Shaping a nanobody against bacterial RNA-binding protein S4

An arginine on a loop of bacterial RNA-binding protein S4 offers a binder both a positive charge and hydrogen-bonding groups. Around it lie other basic residues and a few hydrophobic ones. The binder here is a 124-residue nanobody, with both chains numbered sequentially rather than by an antibody scheme.

Target: MTITSCRIDKWLWAVRIFRTRSLAKEACTKGNVRLNATVAKASSQVKSGDKIAVKLKARSLDLVVLDVLEKRVGASSVVDYCLDVSPPKSTQTALPASRNTAIRDRGAGRPTKRDRRNIDKLRGR

Starting binder: QVQLVESGGGLVQAGDSLTLSCAASGRLGLRVIYGWFRQHPGKEREFVASIESLEGDTYYADSVKGRFTISRDDVKNMVYLQMNSLKPEDTAVYYCAANQEGDDESAPSEYEYWGQGTQVTVSS

Predicted complex (target, then binder):
Amino acid sequence: MTITSCRIDKWLWAVRIFRTRSLAKEACTKGNVRLNATVAKASSQVKSGDKIAVKLKARSLDLVVLDVLEKRVGASSVVDYCLDVSPPKSTQTALPASRNTAIRDRGAGRPTKRDRRNIDKLRGR
Amino acid sequence: QVQLVESGGGLVQAGDSLTLSCAASGRLGLRVIYGWFRQHPGKEREFVASIESLEGDTYYADSVKGRFTISRDDVKNMVYLQMNSLKPEDTAVYYCAANQEGDDESAPSEYEYWGQGTQVTVSS
Repeated sequence: MTITSCRIDKWLWAVRIFRTRSLAKEACTKGNVRLNATVAKASSQVKSGDKIAVKLKARSLDLVVLDVLEKRVGASSVVDYCLDVSPPKSTQTALPASRNTAIRDRGAGRPTKRDRRNIDKLRGR
Repeated sequence: QVQLVESGGGLVQAGDSLTLSCAASGRLGLRVIYGWFRQHPGKEREFVASIESLEGDTYYADSVKGRFTISRDDVKNMVYLQMNSLKPEDTAVYYCAANQEGDDESAPSEYEYWGQGTQVTVSS
């Protein structure tokens, strides 16, 4: 390990919370990412031990930075860098099939179903 | 390091319903795309449905739209395929697969882990 901090948008992408750096940066710009309870900029620096809250369209994540990194890691390695301390999600299933008619939807920055609770979790920091 | 075990296949009549289950275990990342694929006799595997583990997005092949529903139990890490209004053309071996590295939910080559498959046979 040669670094002690890195950008939060890079870290979120590197541990596979977001598929691309641009999506991670967008989440920060929208105020959906908090670092140690404070709304984070995409350039905010993270280090081991930091707590990150991420609001996604259908849920919120509470993460602890176990280590920082410079590049996107393989999915099996994510657990070495990122600890998920989120409350367990209920057995909520996908909406009925009539919601989704495409085999694949590229560039799917899908609007999440608006959920007052997700917003409250993120804003309560 | 990830294992997938399908169950629930069998012989049913046209019009019947059937639920397939897939138990996932091992070193799973936070963001995983689970897919169901099927292989008709003499053909290549084809995409049926997928569900993404973090946000719950689902996608379906046109041939099953409105009849099949994919769902996931996050606590048990089980993936289900509810198949309604089954037709003889749905007869195939159904495979559960997991894609942790790639971005294309419908491409078999993007899925790193595969189950052994479960046979579904629909009689007319």

All structures and binding outcomes below are computed, and none is measured. At the start, the binder's Q100 and E101, in CDR3, hydrogen-bond to that arginine, target R16. In CDR1, binder L30 rests on target I17 and D84, while in CDR2, binder L54 lies against target L56 and L61. Each round modifies the best design so far.

If the binder takes on E101->D + E105->Q, both in CDR3, its engagement with the target will likely be enhanced. The shorter D101 keeps the salt bridge to target R16 and the hydrogen bond to the target's A75 backbone, but loses a backbone bond to R16 and packing on G74 and A75. Q105 gives up a salt bridge with target R104. Lost contacts do not explain a gain, and the pose shifts too. Both replacements are kept, though neither can be credited alone.

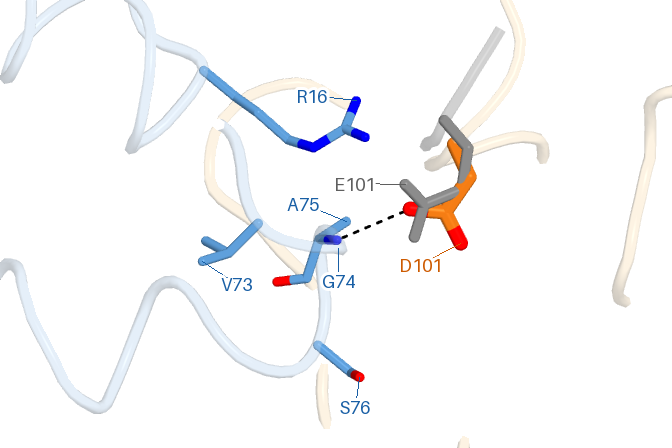
E101->D near target R16, G74 and A75, with the old side chain gray, the new one orange and target residues blue. Throughout, dashed lines are the polar contacts of just the one model drawn; the discussion ignores those that don't recur across predictions.

The binder bearing L30->A + R31->L in CDR1 is predicted to fall far below the best design so far. L30 covers target I17 and D84, and R31 hydrogen-bonds to the backbone of target R16 and I17. Alanine covers less surface and a leucine side chain cannot hydrogen-bond, so either loss may explain why no reliable pose emerges.

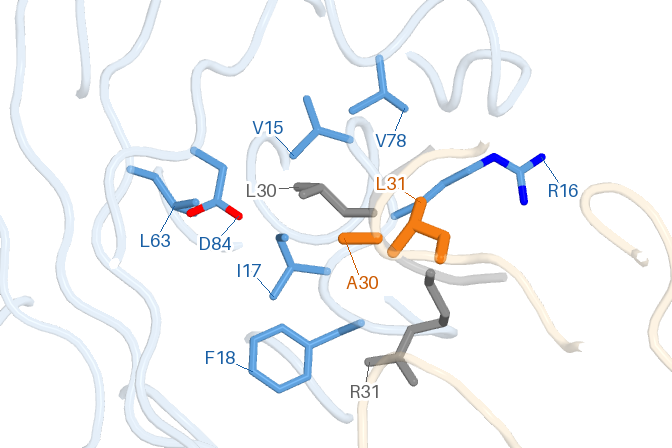
L30->A + R31->L laid onto the earlier pose, near target R16, I17 and D84.

For S53->K + L54->K in CDR2, the predicted verdict is a severely impaired binder, with no dependable pose. S53 only grazes target R59, whereas L54 sits against target L56 and L61. Two added positive charges probably suit this basic, partly hydrophobic patch poorly.

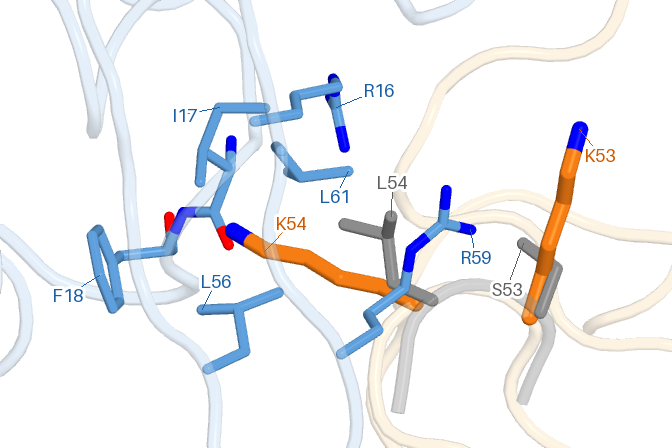
S53->K + L54->K laid onto the earlier pose, near target L56, R59 and L61.

The binder is next changed by D101->N, and stronger binding is predicted. In a shifted pose, the salt bridge to target R16 gives way to packing and hydrogen bonds with that residue, one involving backbone. The bond to the target's A75 backbone remains. An amide both donates and accepts hydrogen bonds, which may matter more here than charge. N101 is carried forward.

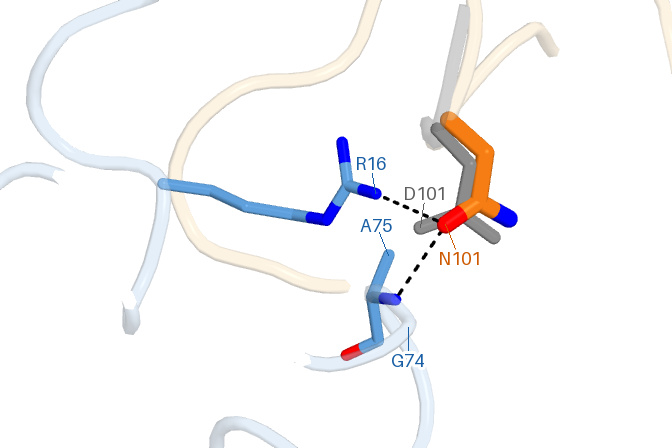
D101->N near target R16, G74 and A75, with the old binder laid onto the new pose.

With L54->Q + D57->Y in CDR2, engagement will likely be greatly weakened. The pair removes both the leucine that meets target L56 and L61 and the aspartate that forms a salt bridge with target K57. The variant cannot be placed with confidence, and either replacement could be responsible.

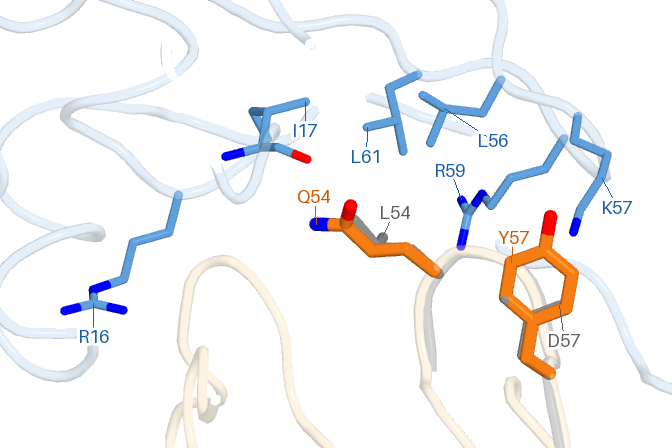
L54->Q + D57->Y laid onto the earlier pose, near target L56, K57 and L61.

The binder bearing E55->Q in CDR2 is expected to outperform the best design so far. E55 lies against target L56 and K57 and hydrogen-bonds to the K57 backbone. Q55, in a different pose, only brushes target F18, L56, K57 and A58. These lighter contacts do not account for the gain, which may come from the new pose. Q55 stays.

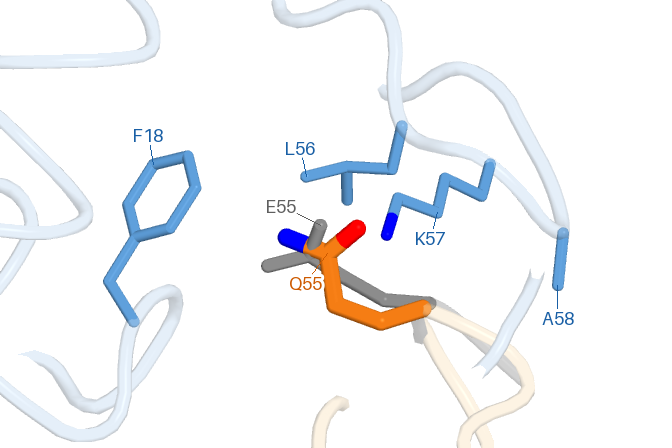
E55->Q near target F18, L56, K57 and A58, with the old binder laid onto the new pose.

For D103->G in CDR3, the computed verdict is a far poorer binder, without a trustworthy pose. D103 rests against target R19, placing an acid beside a base. Glycine removes that side chain and may also loosen the loop carrying the binder's Q100 and N101.

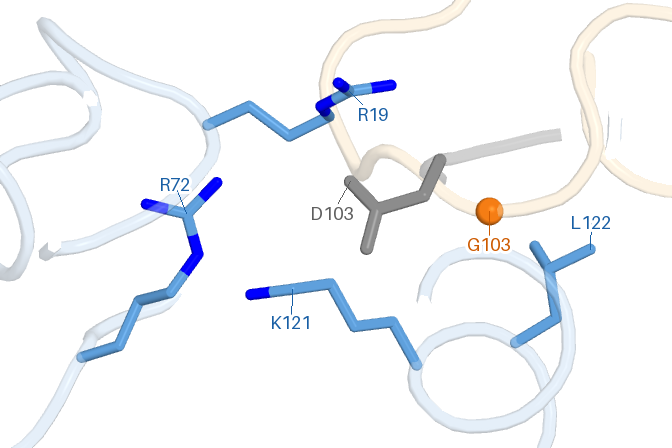
D103->G laid onto the earlier pose, near target R19 and R72.

Changing the binder by L54->P brings a steep drop in predicted binding. By now L54 contacts target I17, L56, R59 and L61, and its backbone hydrogen-bonds to that of target A58. Proline lacks a backbone NH and constrains the loop, which could disrupt this pairing. No convincing pose is found.

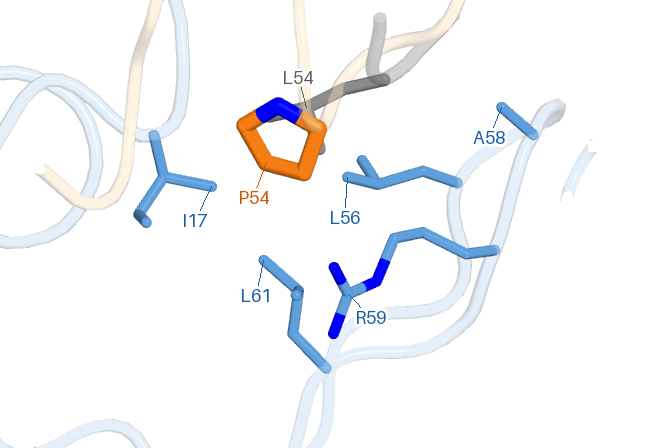
L54->P near target I17, L56, A58, R59 and L61.

If the binder takes on N101->E, restoring the original residue, engagement will likely be impaired. Glutamate keeps the hydrogen bonds to target R16 and A75 and, as the pose shifts, adds a salt bridge with R16 and packing on G74 and A75. More contacts thus accompany a poorer result. Together with the aspartate comparison, this suggests that the position prefers a short, neutral amide.

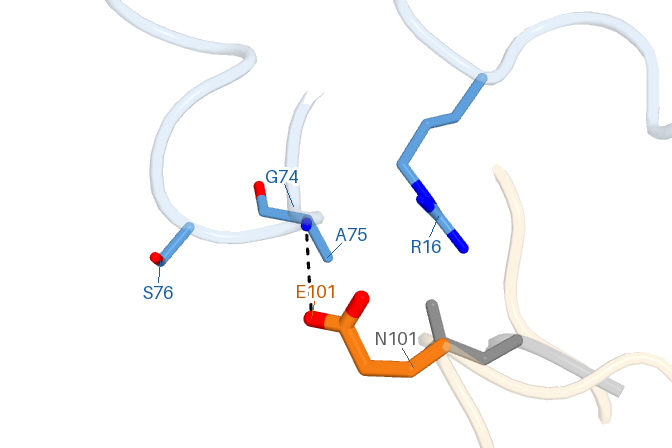
N101->E near target R16, G74 and A75.

The binder bearing Q55->L + G56->Y is predicted to trail the best design so far by a wide margin. Both original residues touch the target's loop around A58 only lightly, yet the variant has no reliable pose. Added bulk or the loss of glycine's flexibility may distort CDR2, though the two replacements are not separated.

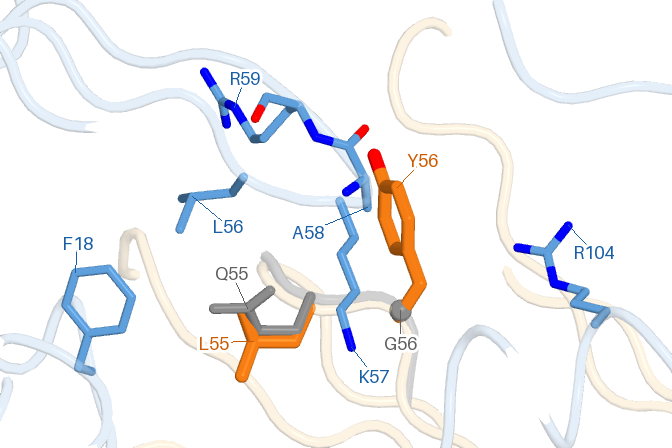
Q55->L + G56->Y laid onto the earlier pose, near target L56, K57 and A58.

For L54->N, the predicted verdict is an improved binder. The pose changes, and position 54 loses its packing on target I17, R59 and L61 while retaining L56. Asparagine hydrogen-bonds to target R59 and the I17 backbone, and the backbone pairing now includes target K57 as well as A58. Similar to leucine in size, it apparently fits the same space while satisfying nearby polar groups. N54 is adopted.

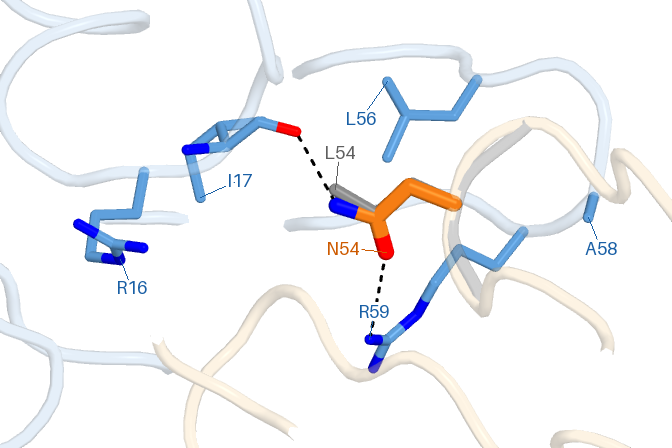
L54->N near target I17, L56, A58 and R59, with the old binder laid onto the new pose.

The binder is then changed by N54->Y, and a large loss of binding is predicted. Tyrosine replaces the compact amide bonded to target I17 and R59, and no dependable pose results. Its ring is probably too large for the space.

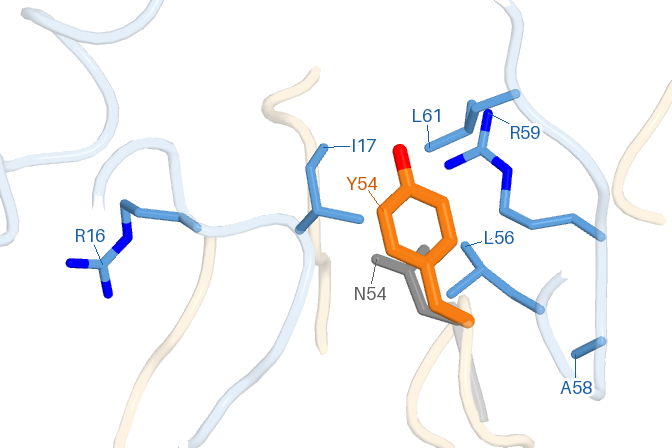
N54->Y laid onto the earlier pose, near target I17, L56, A58 and R59.

With G56->R, engagement will likely be much reduced. Where glycine just reaches target A58, arginine packs against it and hydrogen-bonds to the target's K57 backbone, in a different pose. Those additions do not explain the loss. Since the tyrosine-containing pair also fares badly, this position may need glycine's small size or flexibility.

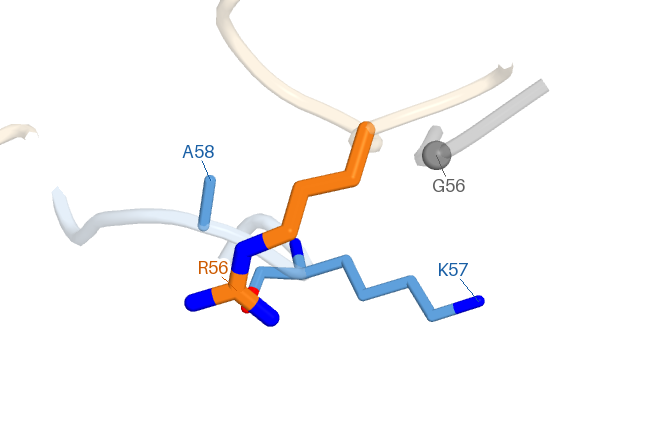
G56->R near target K57 and A58.

The binder bearing R27->L + N54->W is expected to perform far worse than the best design so far, and it finds no credible pose. R27, in CDR1, has no lasting target contact, whereas N54 bonds to target I17, K57, A58 and R59. Given the tyrosine result, the bulky tryptophan is the likelier cause, although it is not tested alone.

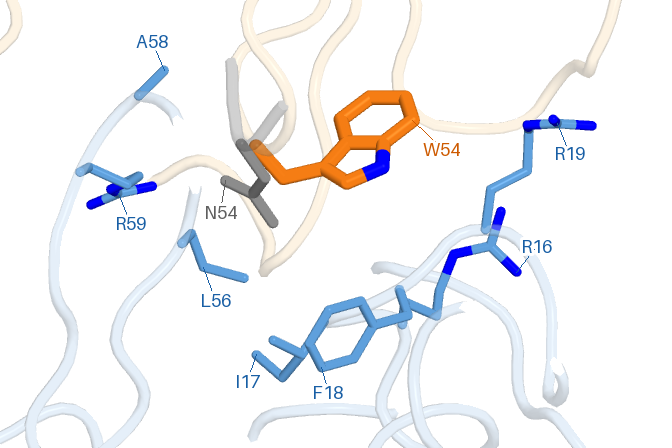
N54->W laid onto the earlier pose, near target I17, L56, A58 and R59.

For R31->D, the predicted verdict is a roughly equivalent binder. R31 now leans on target R19, close to the like charges of target R19 and R72. Aspartate forms a salt bridge with R19 instead, but the pose changes and the better charge match brings no net benefit. R31 is retained.

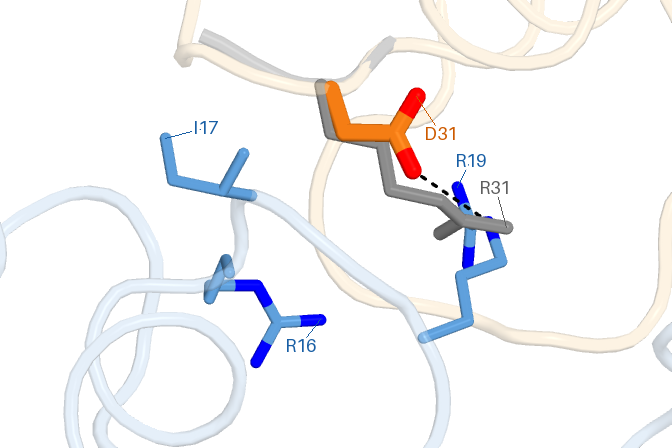
R31->D near target R16, I17 and R19, with the old binder laid onto the new pose.

Changing the binder by G26->N in CDR1 weakens predicted binding. Glycine makes no persistent contact, and asparagine merely skims the target's terminal R125 in a different pose. The contacts offer no explanation, although the loop may depend on glycine's backbone freedom.

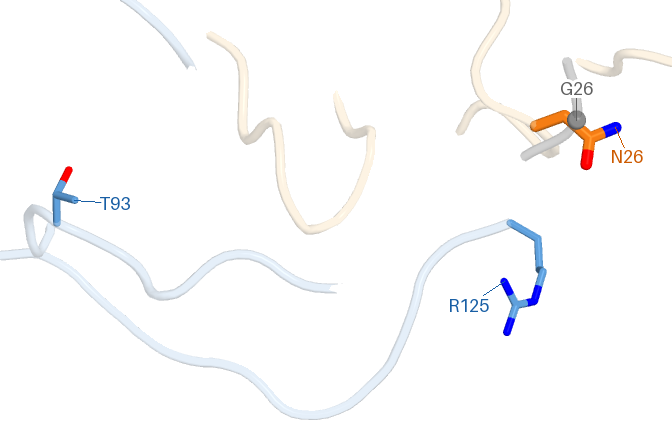
G26->N near target T93 and R125.

The best design overall comes from round 11 and differs from the start by L54->N + E55->Q + E101->N + E105->Q. It has a confidently modelled interface and is predicted to bind far better than the starting nanobody.

Final binder: QVQLVESGGGLVQAGDSLTLSCAASGRLGLRVIYGWFRQHPGKEREFVASIESNQGDTYYADSVKGRFTISRDDVKNMVYLQMNSLKPEDTAVYYCAANQNGDDQSAPSEYEYWGQGTQVTVSS

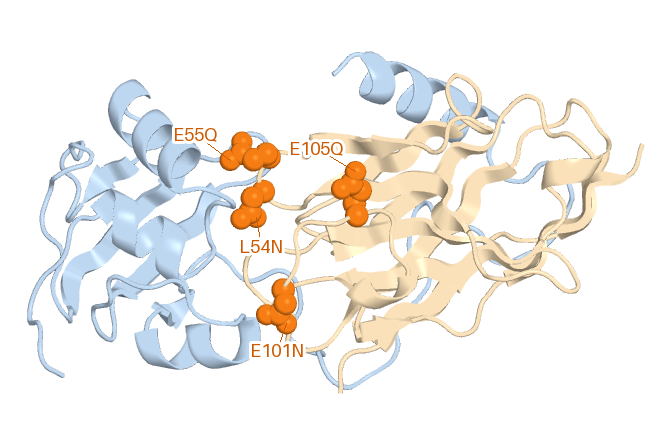
The final complex, with the target pale blue, the binder pale orange and the changed side chains as orange spheres.

Against this target, the predictions favor well-placed hydrogen bonds, many involving backbone, over additional salt bridges. Binder N54 carries one part of the interface, bonding to target I17 and the K57 to R59 loop. Binder Q100 and N101 carry another, at target R16 and A75. A short, neutral amide is preferred at both 54 and 101, and glutamine is preferred to glutamate at 55.

The predictions also favor retaining binder D103 against target R19 and glycine at binder positions 26 and 56. Binder L30, on target I17 and D84, is worth keeping, though its replacement is only tested in a pair. In the final model, the binder's framework D74 also forms a salt bridge with target R59. Proline and aromatic rings at binder position 54 are best avoided, as are large side chains at 56 and, on the evidence of paired replacements, extra positive charge in CDR2. Basic as the site is, an acidic side chain is not automatically its best predicted partner.